# Nanobody designs against bacterial elongation factor G

Target, from bacterial elongation factor G: MIVLKQRWPINANPLLLEPIYNIEVTVPEHNLGDVMGDISGRRGQIMGMESDGNFQIIKAQVPQMDIYRYSTVVPSLTGGCGIHSEEFSHYEEM

Starting nanobody, numbered sequentially rather than by an antibody scheme: QVQLQESGGGLVQAGGSLRLSCAASGSSISGLVAGWYRQAPGKQREFVAISYRRIDVVAGSVKGRFTISRDNAKNTVYLQMNSLEPEDTAVYYCNVWRDGSKYWGQGTQVTVSA

The two are predicted to dock like this:
Amino acid sequence: MIVLKQRWPINANPLLLEPIYNIEVTVPEHNLGDVMGDISGRRGQIMGMESDGNFQIIKAQVPQMDIYRYSTVVPSLTGGCGIHSEEFSHYEEM
Amino acid sequence: QVQLQESGGGLVQAGGSLRLSCAASGSSISGLVAGWYRQAPGKQREFVAISYRRIDVVAGSVKGRFTISRDNAKNTVYLQMNSLEPEDTAVYYCNVWRDGSKYWGQGTQVTVSA
Repeated sequence: MIVLKQRWPINANPLLLEPIYNIEVTVPEHNLGDVMGDISGRRGQIMGMESDGNFQIIKAQVPQMDIYRYSTVVPSLTGGCGIHSEEFSHYEEM
Repeated sequence: QVQLQESGGGLVQAGGSLRLSCAASGSSISGLVAGWYRQAPGKQREFVAISYRRIDVVAGSVKGRFTISRDNAKNTVYLQMNSLEPEDTAVYYCNVWRDGSKYWGQGTQVTVSA
């Protein structure tokens, strides 16, 4: 979703914003490369990673427009073993 | 179109070290996800290491022995392998992800004798 924000004075060009989502993806270590590669291809920024036993937790920020089908893609890339969550973070100027 | 060429493989005795190089051409790999994988005879290809910006991850089975690094000026990714064991014998492949596509090198053989 793209949000237009109007600046003062009222005749100024609107500022184009897009919503950015935080995602957290937990995957087996062997799926890490494909998942990181997919996030990067969606204009995602990987913010950090944590290890949890044999799993890796990827924390990234992805524009809403590029998060399409992620709930399908994560299970496909991980053979059904990966899980993820998404949460709105902020708006960012396009 | 990224082309990858691995080098640095060979025969080494257990306890030895090797440094693998993966030279990229056709496009810069700066800022790309890059990784090392290996495949032993009769086994599936397995994850070894991955690098993205300041994040480096190695597989649990090689932690403390292998280190991934890169030199963006030379457009090259490295795998430093120390304390090698016969179980590390495999063909080692590098790859990068670019624009949703995965690019592989042809592999370099590493053989660790007892």

All structures and binding outcomes here are computed predictions, and none has been measured experimentally.

## Design 1

Changing Trp97 to Tyr in the nanobody's CDR3 leaves predicted binding about the same. Both rings lie against Gly33, Asp34 and Gly37 in a target helix and hydrogen-bond to Asp34, and Tyr also bonds to that residue's backbone. Glycines leave the helix surface exposed, which probably suits either flat ring. The starting sequence remains the current lead.

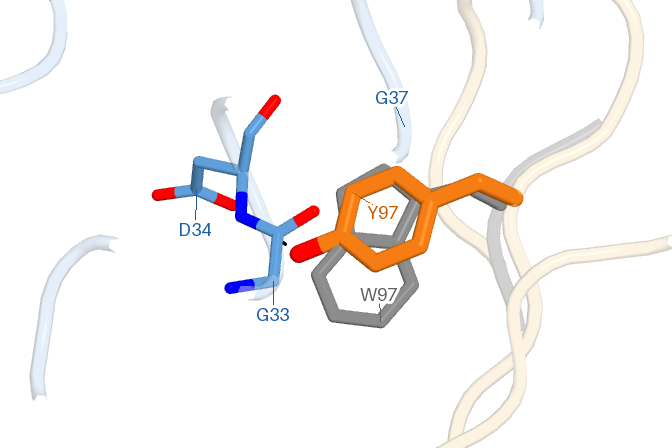
Trp97 to Tyr beside target Gly33, Asp34 and Gly37, with the old side chain gray, the new one orange and the target's residues blue. Throughout, dashed lines are the polar contacts of just the one model drawn; the discussion ignores those that don't recur across predictions.

## Design 2

With Ile50 to Asp and Tyr52 to Gln, both in CDR2, the nanobody is predicted to bind far more weakly. In the current lead, Ile50 sits against target Leu32, Gly33 and Met36, and Tyr52 against Met36 and Ile46. The variant cannot be placed reliably, so its contacts are unknown. Burying a charge on this greasy patch is a plausible cost.

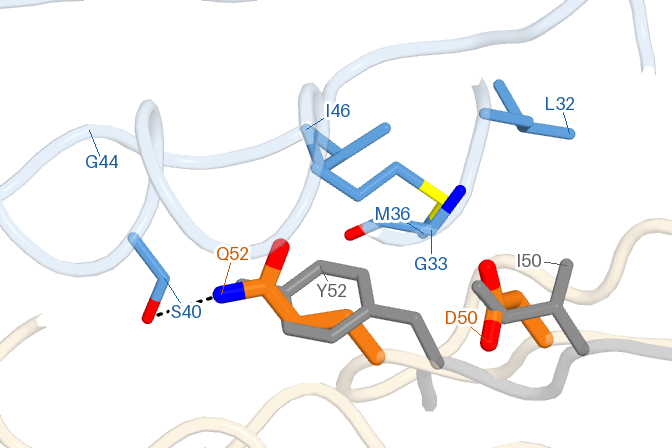
Ile50 to Asp and Tyr52 to Gln, near target Leu32, Met36 and Ile46.

## Design 3

Pairing Ile50 to Asp with Arg53 to Gln in CDR2 also gives far weaker predicted binding. No dependable complex emerges. The nanobody's Arg53 only grazes target Gln45, so suspicion falls on Asp50, which this design shares with the previous one.

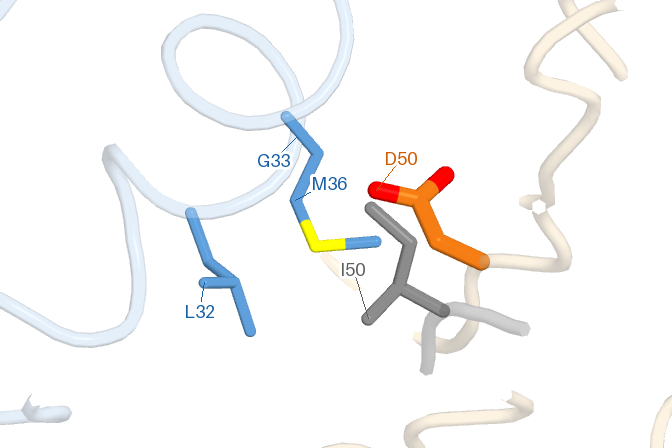
Ile50 to Asp, near target Leu32, Gly33 and Met36.

## Design 4

This design combines Ala59 to Asn in CDR2 with Trp97 to His in CDR3, and is predicted to bind much more weakly. Its position on the target is uncertain. Ala59 only brushes target Glu29, whereas Trp97 covers the helix and bonds to Asp34. The smaller His may fill that role poorly, though Asn59 could also contribute.

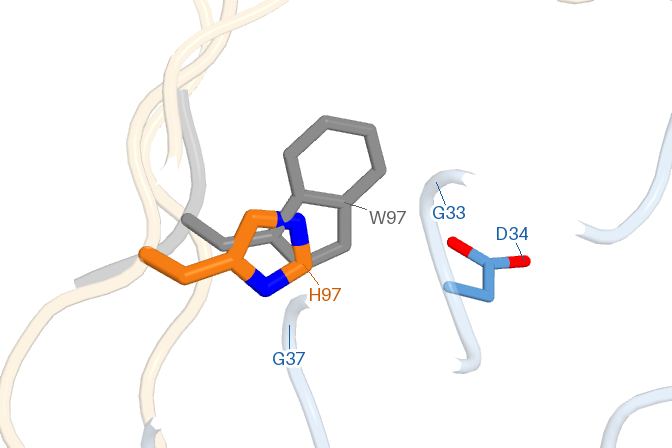
Trp97 to His, near target Gly33, Asp34 and Gly37.

## Design 5

The CDR2 substitutions Ile55 to Pro and Ala59 to Phe weaken predicted binding sharply. Ile55 normally rests on Met49 in a target strand, and Ala59 lies at the rim near Glu29. Proline might distort the loop, or Phe might crowd the rim. Without a trustworthy model of the complex, the cause stays open.

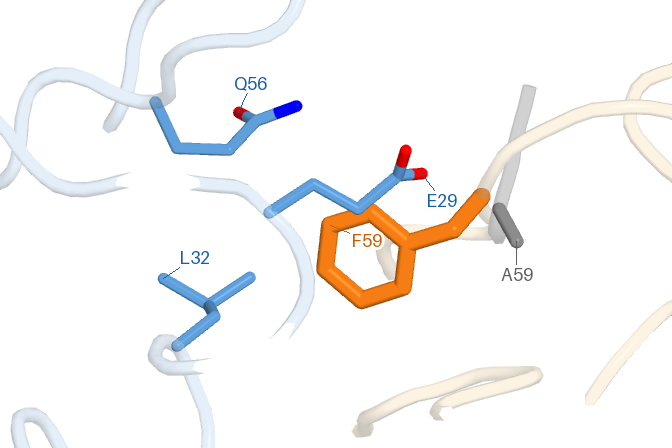
Ala59 to Phe, with the variant laid onto the earlier design's pose, near target Glu29, Leu32 and Gln56.

## Design 6

Ile50 to Gln, on its own, is predicted to make the nanobody bind far more weakly. Again no binding arrangement is convincing, but here a single substitution is responsible. Even an uncharged polar group seems a poor partner for target Leu32 and Met36, which suggests that nanobody position 50 needs to be hydrophobic.

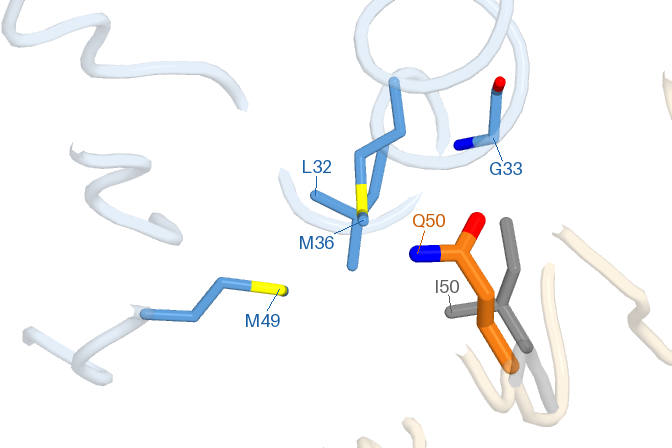
Ile50 to Gln, near target Leu32, Gly33, Met36 and Met49.

## Design 7

A nanobody carrying Ile50 to Leu and Trp97 to Arg is predicted to bind more weakly. Its contacts cannot be established. Leu keeps the hydrophobic character facing target Leu32 and Met36 but branches differently. Arg could in principle pair with target Asp34, yet it gives up the ring over Gly33 and Gly37. Either substitution may be at fault.

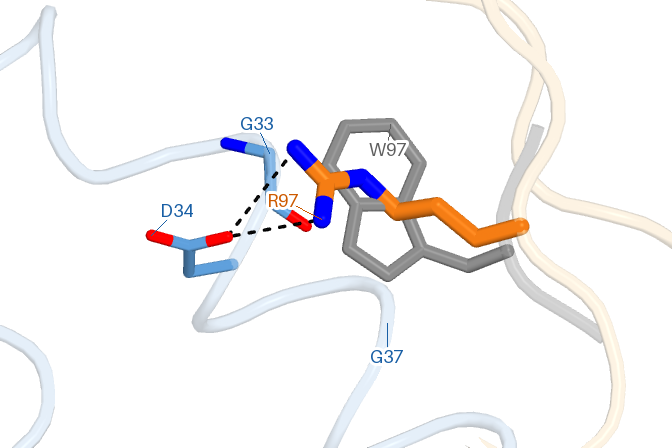
Trp97 to Arg, near target Gly33, Asp34 and Gly37.

## Design 8

Trp97 to Tyr together with Gly100 to Leu, both in CDR3, is predicted to bind more tightly. Tyr97 makes the same contacts as in design 1. Where Gly100 scarcely reached target Gly41, Leu100 lies against Asp38, Gly41 and Arg42, farther along the helix. The nanobody's Tyr52 also picks up target Ser40, while its framework Phe47 loses His30.

Since Tyr97 alone made little difference, the gain probably comes from the surface that Leu100 covers. This design becomes the current lead, and both substitutions carry forward.

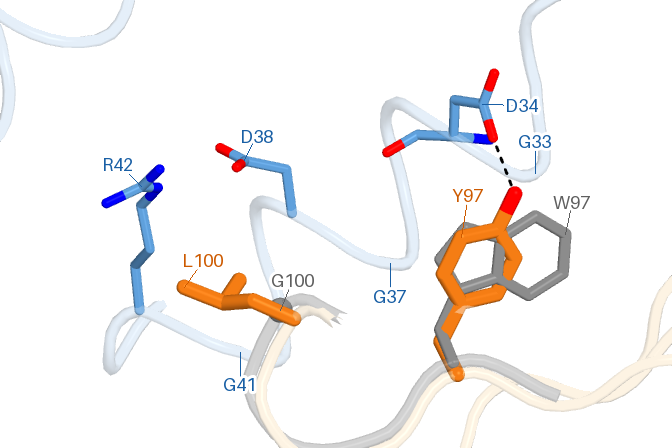
Trp97 to Tyr and Gly100 to Leu, beside target Gly33, Asp34, Gly37, Asp38, Gly41 and Arg42.

## Design 9

Predicted binding falls steeply with Val33 to Trp in CDR1 and Tyr97 to Gly in CDR3. The variant has no credible placement. Trp may be too large for the space where the nanobody's Val33 meets target Met36, while Gly97 removes both the ring and the hydroxyl available to bond with target Asp34.

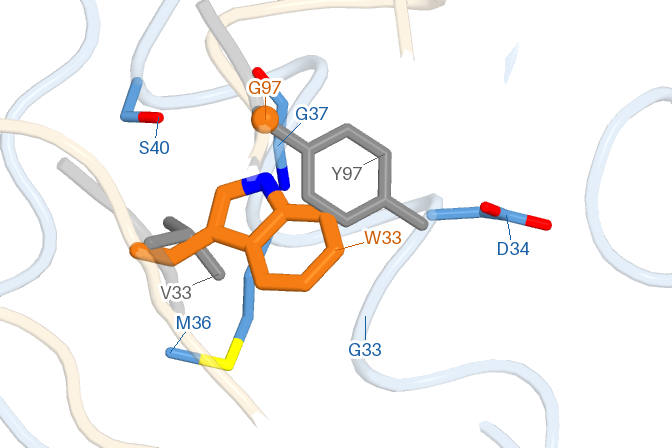
Val33 to Trp and Tyr97 to Gly, with the variant laid onto the earlier design's pose, near target Gly33, Asp34, Met36 and Gly37.

## Design 10

With Val57 to Ile and Ala59 to Gly in CDR2, plus Tyr97 to Phe, the design is predicted to bind far more weakly. Phe97 covers the same helix surface but makes no hydrogen bonds to target Asp34. Ile57 keeps target Met49 and loses Leu32, and Gly59 stays marginal to Glu29. The nanobody's Phe47 gains target His30 and Leu32, while Leu100 loses Arg42. The missing hydroxyl is a likely contributor, although it is not tested alone.

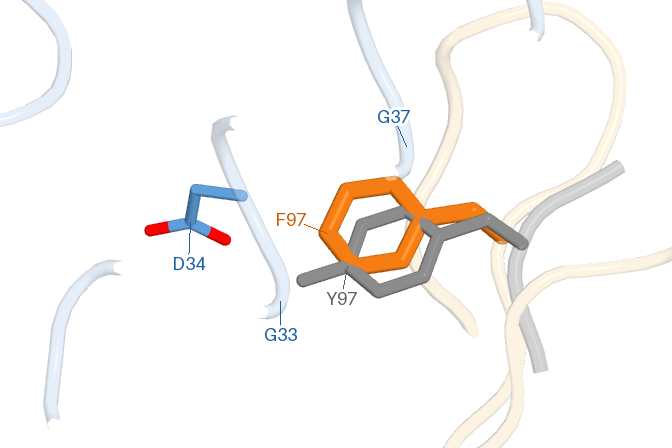
Tyr97 to Phe, beside target Gly33, Asp34 and Gly37.

## Design 11

Val33 to Ser in CDR1 and Arg53 to Thr in CDR2 together give much weaker predicted binding. Ser33 only skims target Met36, which Val sat firmly against, and Thr53 has no lasting contact. The nanobody's Ile50 loses target Leu32, Tyr52 loses Met36, and Phe47 shifts from Glu29 to Gly33. New hydrogen bonds from nanobody Tyr37 and Tyr52 to the target backbone apparently cannot offset the looser hydrophobic packing.

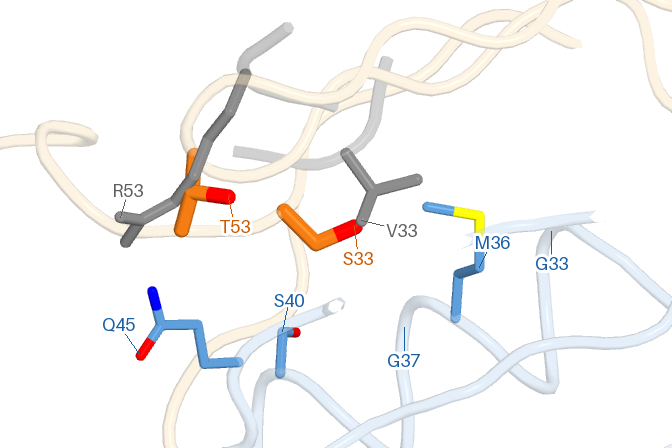
Val33 to Ser and Arg53 to Thr, near target Met36, Gly37, Ser40 and Gln45.

## Design 12

Shortening Ile55 to Val in CDR2 is predicted to make the nanobody bind more weakly. In the current lead, Ile55 spans Ile46, Gly48 and Met49 of the target strand, but Val reaches only Met49. The nanobody's Leu100 also loses target Arg42. Although Tyr52 and Tyr97 gain hydrogen bonds to the target backbone, the reach of Ile seems to matter more in this setting.

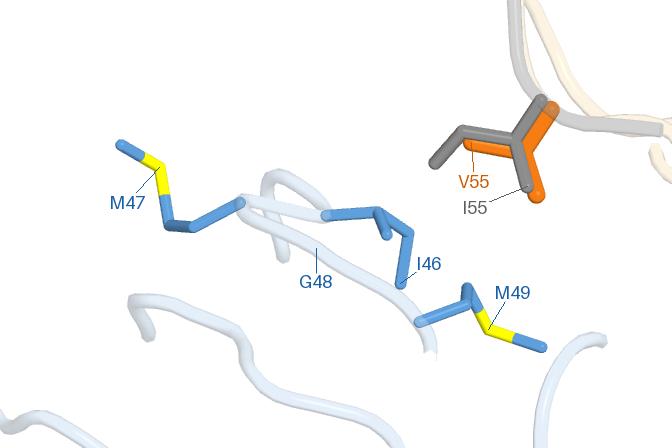
Ile55 to Val, beside target Ile46, Met47, Gly48 and Met49.

## Design 13

The CDR2 combination of Ile50 to Val, Tyr52 to Phe and Arg53 to Pro lowers predicted affinity. Val50 retains target Leu32 and Met36. Phe52 keeps Ser40 and Ile46 but leaves Met36, and Pro53 loses the light touch on Gln45. The nanobody's Ile55 and Leu100 slip off target Gly48 and Arg42 respectively, while Phe47 regains His30. The loss cannot be assigned to one substitution.

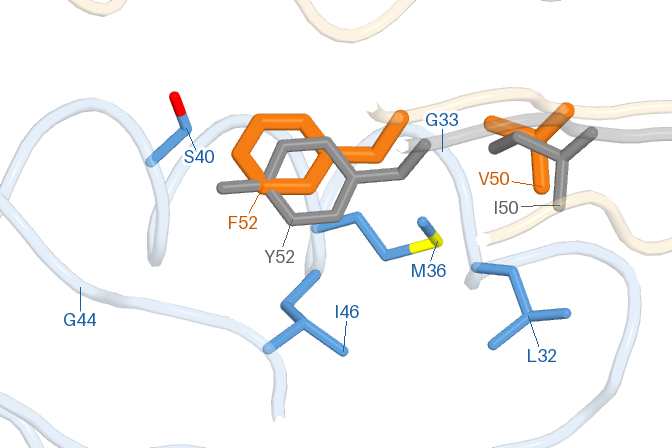
Ile50 to Val and Tyr52 to Phe, near target Leu32, Met36, Ser40 and Ile46.

## Design 14

Ile50 to Phe, Ile55 to Val and Ala59 to Ile, all in CDR2, leave predicted binding essentially unchanged. Phe50 keeps target Leu32 and Met36 and extends to Met49, Val55 touches only Ile46, and Ile59 settles against Glu29. Neighbors rearrange too, with nanobody Val57 losing target Leu32 as Phe47 gains it. Because Val55 alone was unfavorable, the larger residues at 50 and 59 may be compensating. The current lead stays.

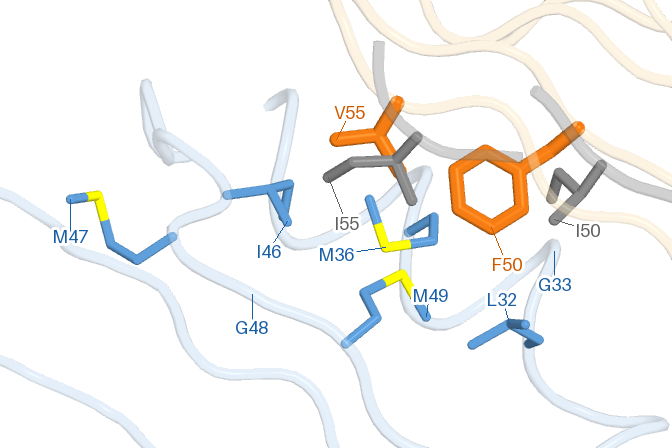
Ile50 to Phe and Ile55 to Val, near target Leu32, Met36, Ile46 and Met49.

## Design 15

With Val57 to His in CDR2, the nanobody is predicted to bind more tightly. His retains the contacts with target Leu32 and Met49 and adds Gln56, while nanobody Phe47 regains target His30. A ring with polar nitrogens plausibly suits this border between hydrophobic and polar surface. His57 joins Tyr97 and Leu100 in the current lead.

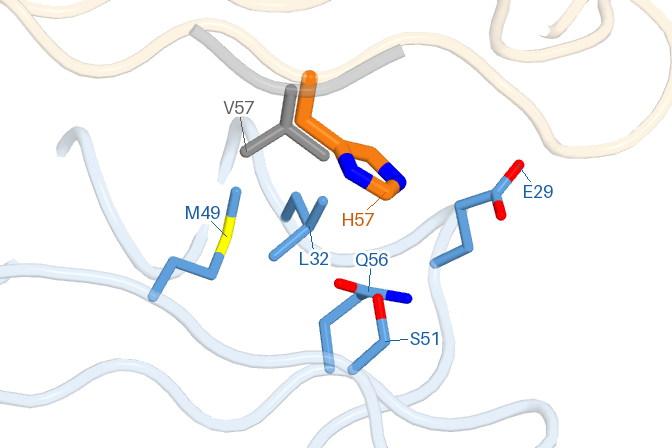
Val57 to His, beside target Glu29, Leu32, Met49 and Gln56.

## Design 16

Tyr52 to Asp and Asp56 to Leu in CDR2, with Leu100 to Tyr in CDR3, give tighter predicted binding. Tyr100 keeps target Asp38, Gly41 and Arg42 and adds hydrogen bonds to the backbone of Gly41 and Arg42. Asp52 retains Met36 but gives up Ser40 and Ile46, and nanobody position 56 has no stable target contact before or after. The nanobody's Arg54 and Ile55 gain target Met47 and Met36 respectively.

The bonds from Tyr100 are an attractive explanation, but no variant separates the substitutions. All three are kept in the current lead.

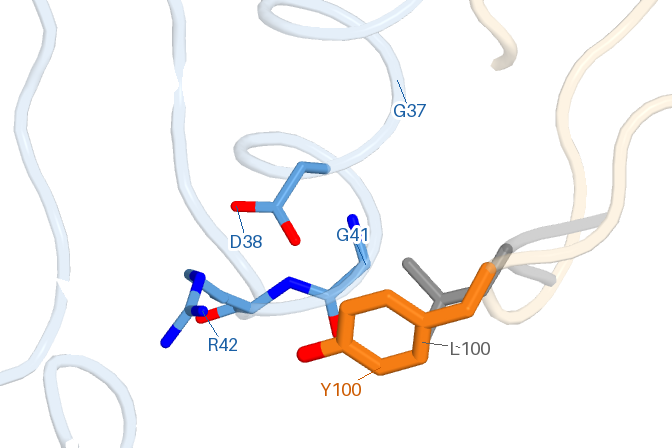
Leu100 to Tyr, beside target Gly37, Asp38, Gly41 and Arg42.

## The final design and what the target favors

Design 16 is the best overall, with a confidently modelled interface and far tighter predicted binding than the start. It differs by Tyr52 to Asp, Asp56 to Leu, Val57 to His, Trp97 to Tyr and Gly100 to Tyr.

Final nanobody: QVQLQESGGGLVQAGGSLRLSCAASGSSISGLVAGWYRQAPGKQREFVAISDRRILHVAGSVKGRFTISRDNAKNTVYLQMNSLEPEDTAVYYCNVYRDYSKYWGQGTQVTVSA

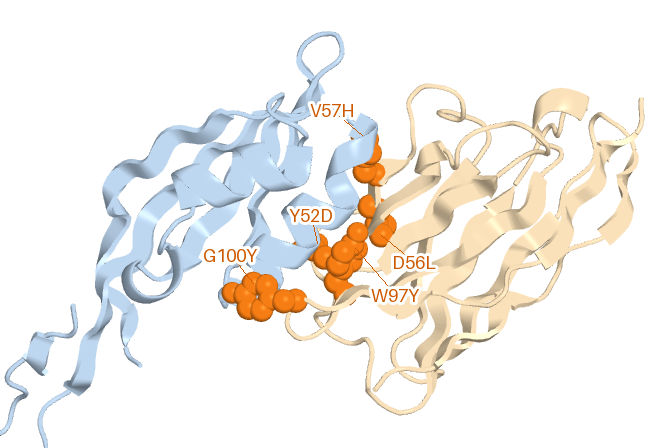
The whole final complex, with the target pale blue, the nanobody pale orange and the side chains that differ from the start as orange spheres.

The predictions favor hydrophobic cover for target Leu32, Met36, Ile46 and Met49, supplied by nanobody Val33, Phe47, Ile50 and Ile55. At the edge of this patch they favor His57, which in the final model also hydrogen-bonds to target Glu29, as does the backbone of nanobody Gly60. Arg53 and Arg54 bond to target Gln45 and the Ile46 backbone respectively.

Along the glycine-rich helix, the predictions favor rings that can hydrogen-bond. Nanobody position 97 takes Tyr or Trp against target Asp34, which also forms a salt bridge with nanobody Lys102. Position 100 benefits from a sizeable side chain over target Asp38, Gly41 and Arg42, with Tyr in the best design. Position 52 need not be aromatic.

The clearest things to avoid are a polar residue at nanobody position 50 and shortening Ile55 on its own. Designs with Ser or Trp at 33, or His, Arg, Gly or Phe at 97, are also predicted to bind more weakly, though each carries other substitutions.